# Mutations in a minibinder against a RelE/ParE family toxin

The target is a type II toxin-antitoxin system RelE/ParE family toxin from Planctomycetota.

Target sequence: MSLPVVLGPRAQADLRDAFTWYEQQQAGLGRRCLADIGVTFRHIGLFPQGYQQVEGDVRAAPTHRFPYRVYYRLLANEVYVLGVLPDRTDPRHHQRRLARD

Starting binder, 66 residues: MKLSFEEQLESYKKEIEKMYEKGAKLEEVDPVLNAIEKFAEEQKDNQERGNEVLQFILSVIEEFEQ

Predicted starting complex, target first:
């Protein structure tokens, strides 16, 4: 009944980065972050049209416990995840902006 | 002497299956999940393999959280 969720290359890097960063903060926190993202993936697979389009055919679904948004495209037979990006208030997002200038 | 990608992934799958059969809690699985994530990082230049390992990690977390 649910569509399969497929991770694009940016989304894969985003998941590894999220896991690594949270695990460095506290043992087990990376797992909890990925659990939250995984629940969001499952909800998208069950209700792929249930989240708002944010640009063209790209939709965004917020995670519940961690400050992320899942950006995805709904294809004929799958949900294609384009990225899993932190919210603008996430320390990683803030830190990245400072490091680049 | 080095395991192939498929052999190494299968080894992790068997380890996780044994832990599940013994009633291990998710916290007891955490060290293995950390190792599997490092394995995923090792696949960063092979997108198909990376996707496969990350999907496995997600499935393990879901399975143990029931």
């Amino acid at each position: 009944m649910s569509l399969p969720v497929v991770l694009g290359p940016r989304a894969q890097a985003d998941l590894r980065d999220a896991f690594t960063w949270y695990e460095q903060q506290q043992a087990g926190l990376g797992r909890r972050c990925l659990a939250d993202i995984g629940v969001t993936f499952r909800h998208i697979g069950l209700f792929p049209q249930g989240y708002q389009q944010v640009e063209g055919d790209v939709r965004a679904a917020p995670t519940h416990r961690f400050p992320y948004r899942v950006y995805y495209r709904l294809l004929a037979n799958e949900v294609y995840v384009l990225g899993v990006l932190p919210d603008r208030t996430d320390p990683r997002h803030h830190q990245r902006r400072l490091a680049r200038d | 002497m080095k395991l192939s990608f498929e052999e190494q992934l299968e080894s992790y799958k068997k380890e996780i299956e044994k832990m599940y059969e013994k009633g291990a809690k998710l916290e007891e699985v955490d060290p293995v999940l950390n190792a599997i994530e490092k394995f995923a990082e090792e696949q960063k230049d092979n997108q198909e393999r990376g996707n496969e390992v990350l999907q496995f990690i997600l499935s393990v977390i879901e399975e143990f959280e029931q």

All structures and binding effects described here are computed, not measured.

## Trial 1: E37Q/N51V

For the E37Q/N51V variant, predicted binding strength falls sharply relative to the parent sequence, here the starting design. In binder helix 2, Gln37 keeps the contact of Glu37 with target Phe19 and adds a hydrogen bond to Glu23. In helix 3, Val51 rests against target Gln12 and Arg16 but lacks the hydrogen bonds of Asn51 to Gln12 and the Leu7 backbone. The binder shifts and loses packing on target Arg31. Neither mutation can be blamed individually, and both are dropped.

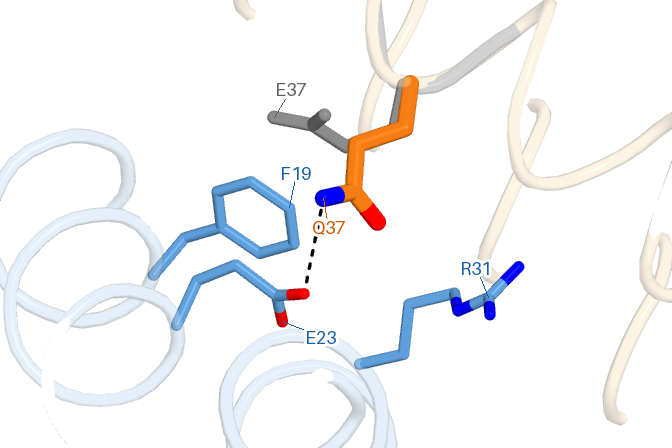
E37Q near target Phe19, Glu23 and Arg31, with the old binder laid onto the new pose, the old side chain gray, the new one orange and target residues blue. Each close-up shows one of several predicted models, with close polar atoms joined by dashes; the discussion ignores those that don't recur across predictions.

## Trial 2: E65L

Variant E65L has lower predicted affinity than the parent sequence and is discarded. At the end of binder helix 3, both glutamate and leucine only graze target Ala35, so the hydrophobic side chain finds little to cover. Helix 2 trades some packing on target Arg31 for polar contacts, a distant change with no clear local cause.

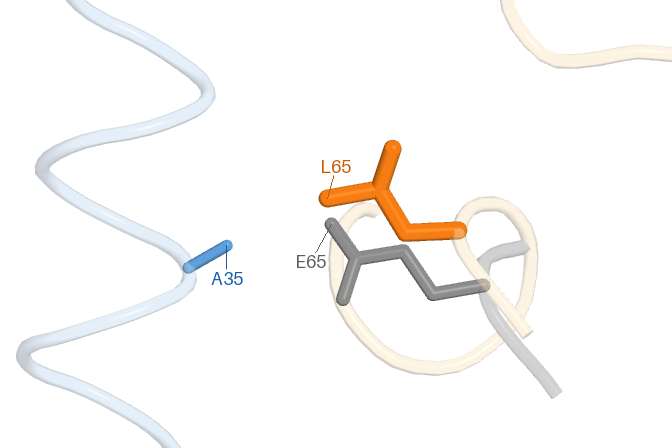
E65L beside target Ala35.

## Trial 3: L26F/N51R

Much weaker binding is computed for L26F/N51R, and the pair is dropped. In the parent sequence, Leu26 of helix 2 lies against target Arg31, while Asn51 hydrogen-bonds to Leu7 and Gln12. The variant cannot be placed reliably on the target. Either larger side chain might crowd the interface.

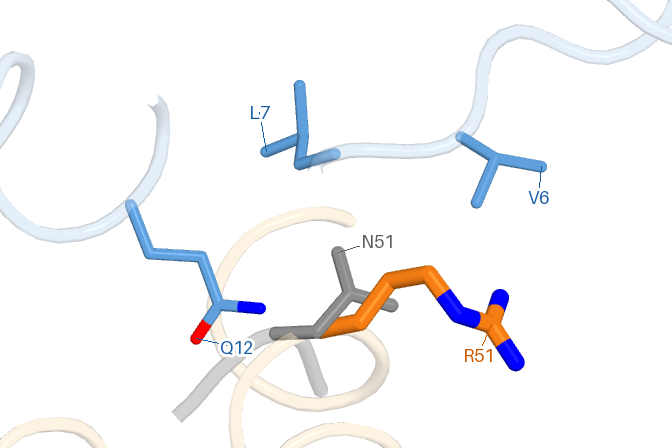
N51R with target Val6, Leu7 and Gln12.

## Trial 4: Q55E

With Q55E, predicted binding strength drops steeply, and the binder keeps Gln55. This helix 3 residue hydrogen-bonds to the backbone of Val5 in a target strand. Glutamate has almost the same shape but cannot donate a hydrogen bond, which may be why the variant has no dependable binding geometry.

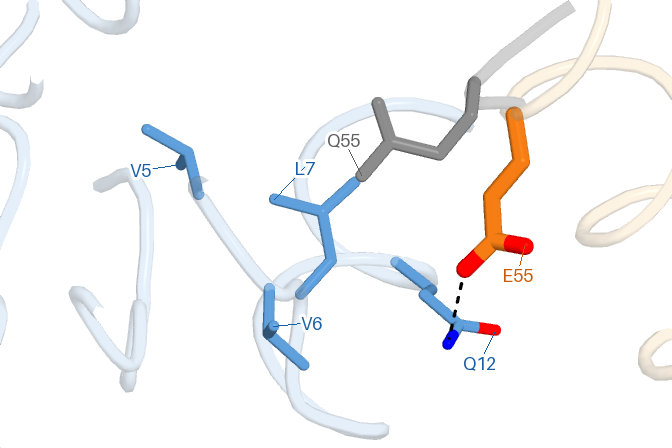
Q55E with target Val5, Val6, Leu7 and Gln12.

## Trial 5: G50H

Variant G50H falls far below the parent sequence in predicted affinity and is set aside. Gly50 in binder helix 3 only brushes target Gln12, and no trustworthy complex emerges with histidine. A plausible reading is that the two proteins come too close here to admit a ring.

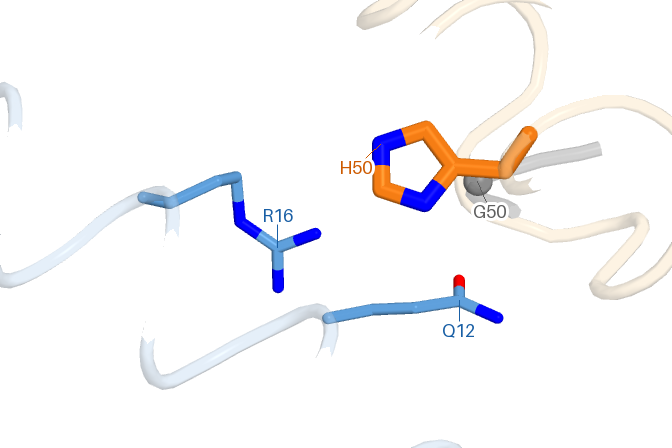
G50H near target Gln12 and Arg16.

## Trial 6: L26I

Tighter binding is computed for L26I, which enters the parent sequence. Leucine and isoleucine both lie against target Arg31, whose long aliphatic stem offers a surface for nonpolar packing. The different branching may fit better, but the contacts do not show the source of the gain.

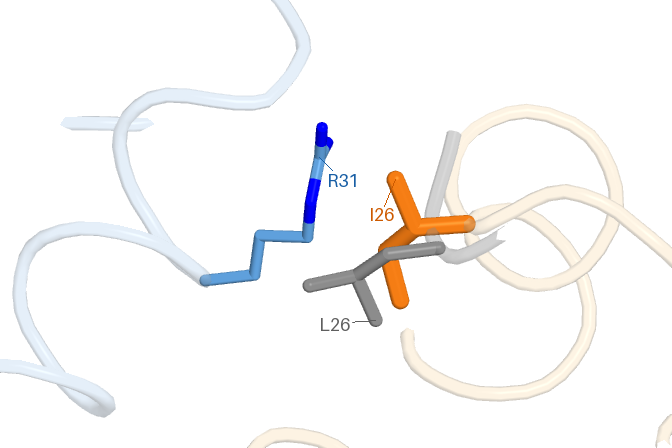
L26I against target Arg31.

## Trial 7: Q47P

For the Q47P variant, predicted binding strength grows, and the mutation is carried forward with L26I. Near the start of binder helix 3, Gln47 touches target Pro9 and forms a backbone hydrogen bond with Gln12. Pro47 keeps only the hydrogen bond. Proline is often comfortable in the first turn of a helix, but the contacts leave the improvement unexplained.

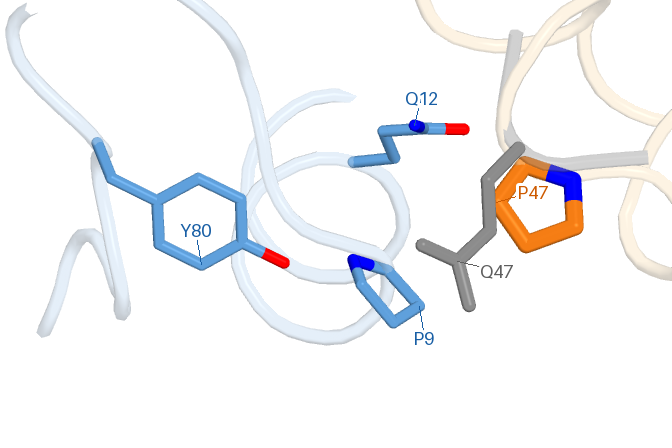
Q47P with target Pro9, Gln12 and Tyr80.

## Trial 8: N34F/N51L

Variant N34F/N51L has far lower predicted affinity than the parent sequence, and neither mutation is kept. Asn34 of binder helix 2 rests on target Phe19 in the current parent, and Asn51 bonds to Leu7 and Gln12. The variant's placement is too uncertain to assign contacts. Leucine has no amide for hydrogen bonding, although Phe34 could also contribute to the loss.

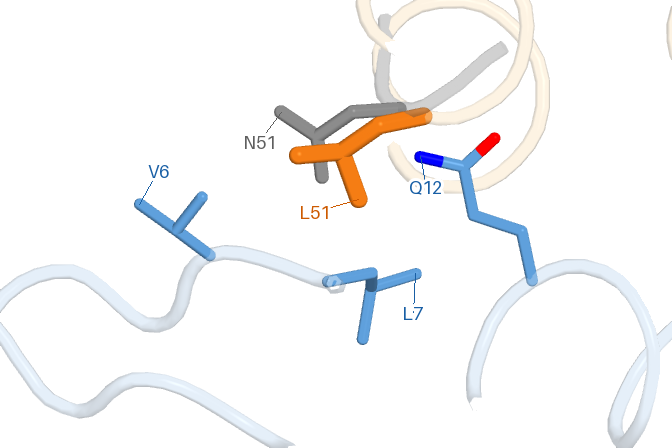
N51L near target Val6, Leu7 and Gln12, with the variant laid onto the earlier design's pose.

## Trial 9: N51Q

Weaker binding is computed for N51Q, so Asn51 stays. Glutamine preserves the hydrogen bonds to target Leu7 and Gln12 and adds packing on Val6 and Leu7. However, helix 2 gives up packing on target Arg31 and Phe19 while forming new polar contacts with Arg31. The extra methylene may alter how the binder sits, suggesting that length matters here as well as the amide.

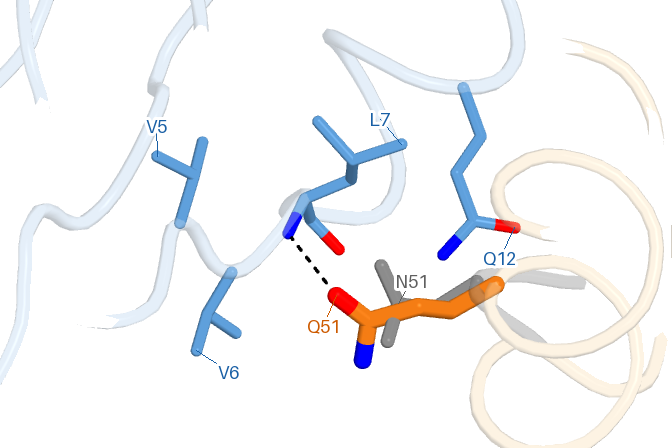
N51Q with target Val5, Val6, Leu7 and Gln12.

## Trial 10: Q55M

With Q55M, predicted binding strength shrinks, and the parent sequence is unchanged. Methionine exchanges the hydrogen bond to the target Val5 backbone for nonpolar contact with Leu7 and Phe41, and helix 2 again trades packing for polar contacts. Together with Q55E, this suggests that the position needs a hydrogen-bond donor.

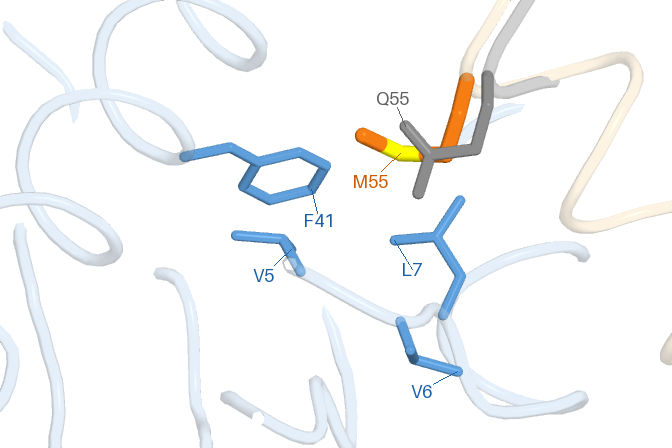
Q55M with target Val5, Val6, Leu7 and Phe41.

## Trial 11: N34R/E37I

Variant N34R/E37I has higher predicted affinity and becomes the parent sequence, retaining L26I and Q47P. Binder Arg34 keeps the contact of Asn34 with target Phe19 and also reaches Glu23, packing against it and forming a salt bridge. Ile37 replaces a charged neighbor of the Phe19 ring with a nonpolar one. Both changes make chemical sense, but their contributions cannot be separated. The gain comes even though binder Asp30 now lies near the like-charged target Glu23.

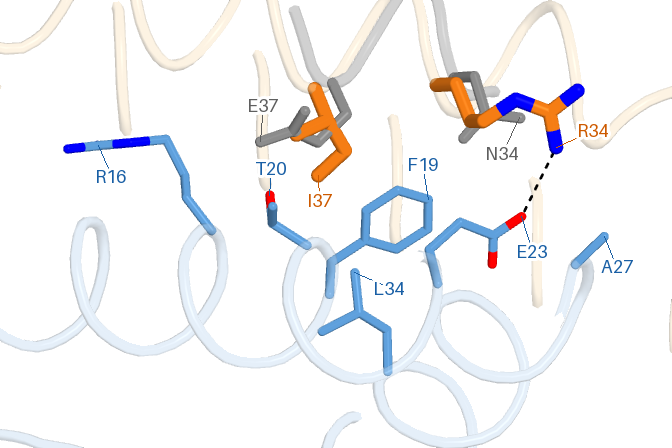
N34R/E37I with target Arg16, Phe19, Thr20, Glu23, Ala27 and Leu34.

## Trial 12: P47E

Essentially unaltered binding is computed for P47E, and Pro47 stays. Glutamate keeps the backbone hydrogen bond with target Gln12, restores contact with Pro9 and adds a hydrogen bond to Tyr80. These additions bring no clear benefit, and the similar result suggests that proline's ring is not essential.

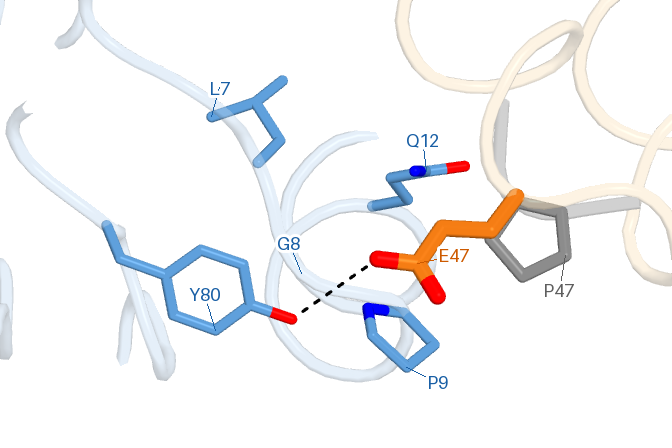
P47E with target Leu7, Gly8, Pro9, Gln12 and Tyr80.

## Trial 13: L33M

For the L33M variant, predicted binding strength holds about steady, and Leu33 is retained. In binder helix 2, methionine lies against target Arg31 as leucine does. Either nonpolar side chain appears able to cover this surface.

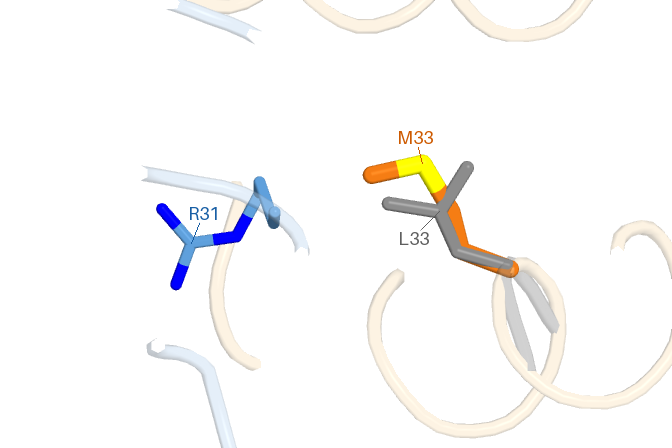
L33M against target Arg31.

## Trial 14: E41R

Variant E41R resembles the parent sequence in predicted affinity and is not adopted. Glu41 in binder helix 2 makes only glancing contact with target Arg16. Arginine packs against that residue, forms a salt bridge with Asp17 and hydrogen-bonds to Thr20, while binder Leu54 also gains contact with Arg16. Repulsion between the two arginines may offset these additions.

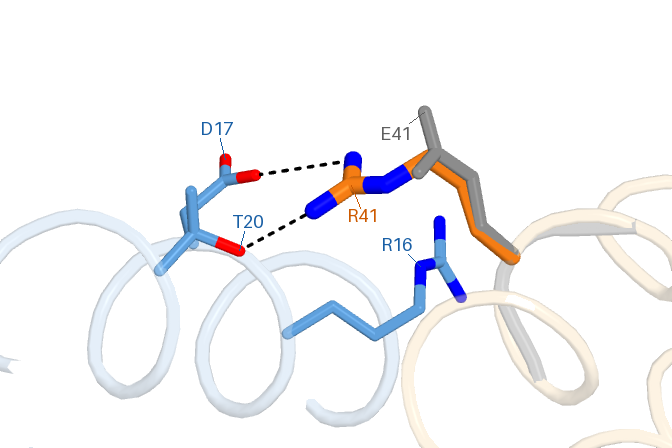
E41R with target Arg16, Asp17 and Thr20.

## Trial 15: E62K

Little change in binding is computed for E62K, and Glu62 stays. In binder helix 3, glutamate lies against target Arg42 and forms a salt bridge with it. Lysine keeps the packing but brings like charges together. Tolerance of this reversal suggests that the salt bridge contributes little, as is common for ion pairs exposed to water.

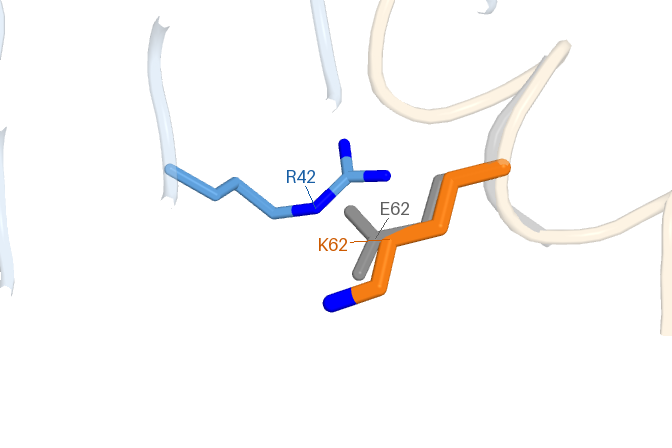
E62K beside target Arg42.

## Trial 16: L33Q

With L33Q, predicted binding strength declines, and the mutation is discarded. Whereas binder Leu33 rests on target Arg31, glutamine only skims Arg31 and Phe19. Since the similarly sized methionine is tolerated, the loss probably reflects polarity more than length.

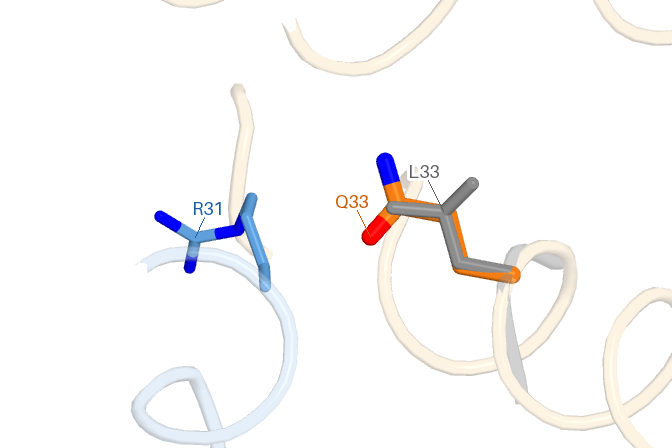
L33Q near target Arg31.

## Trial 17: G50A/L54E

Variant G50A/L54E has much lower predicted affinity than the parent sequence, and both mutations are dropped. In binder helix 3, Ala50 grazes target Gln12, as glycine does, and also Arg16. Glu54 keeps the contacts of Leu54 with target Leu7 and Gln12 and adds a salt bridge to Arg16, but binder Asn51 loses its hydrogen bond with Gln12. A charge beside Leu7, crowding at position 50, or both could be responsible.

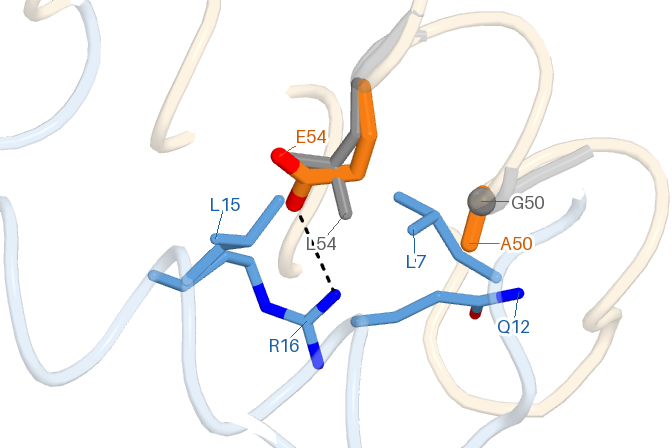
G50A/L54E with target Leu7, Gln12, Leu15 and Arg16.

## The final design

The best design overall is L26I/N34R/E37I/Q47P. It is predicted to bind far more strongly than the starting design, and its interface is modelled with confidence.

Final sequence: MKLSFEEQLESYKKEIEKMYEKGAKIEEVDPVLRAIIKFAEEQKDNPERGNEVLQFILSVIEEFEQ

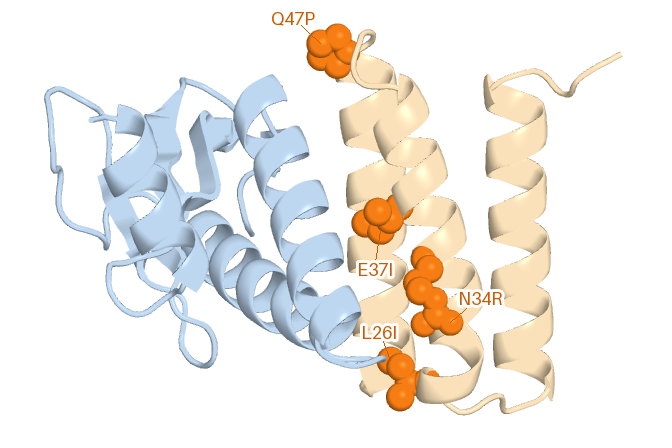
The whole final complex, with the target pale blue, the binder pale orange and the side chains that differ from the start as orange spheres.

## What this target wants from a binder

On binder helix 3, the predictions favor the amides Asn51 and Gln55, which hydrogen-bond to the target backbone at Leu7 and Val5. Even glutamine at 51 is predicted to weaken binding. Gly50 and Leu54 are best preserved, although Leu54 is tested only in a pair. Binder Leu58 and Ile61, which cover target Leu34 and its neighbors, remain untested.

On helix 2, the predictions favor aliphatic side chains against target Arg31: isoleucine at 26 and leucine or methionine at 33. They also favor the combination of Arg34 and Ile37 over target Phe19, with the arginine reaching Glu23. Elsewhere there is more latitude: proline or glutamate serves at 47, and charge reversal is tolerated at 41 and 62.

The predictions argue against bulk at 50, replacing either amide at 51 or 55, a polar residue at 33 and leucine at 65. They favor preserving the existing packing and backbone hydrogen bonds over adding contacts that disturb them.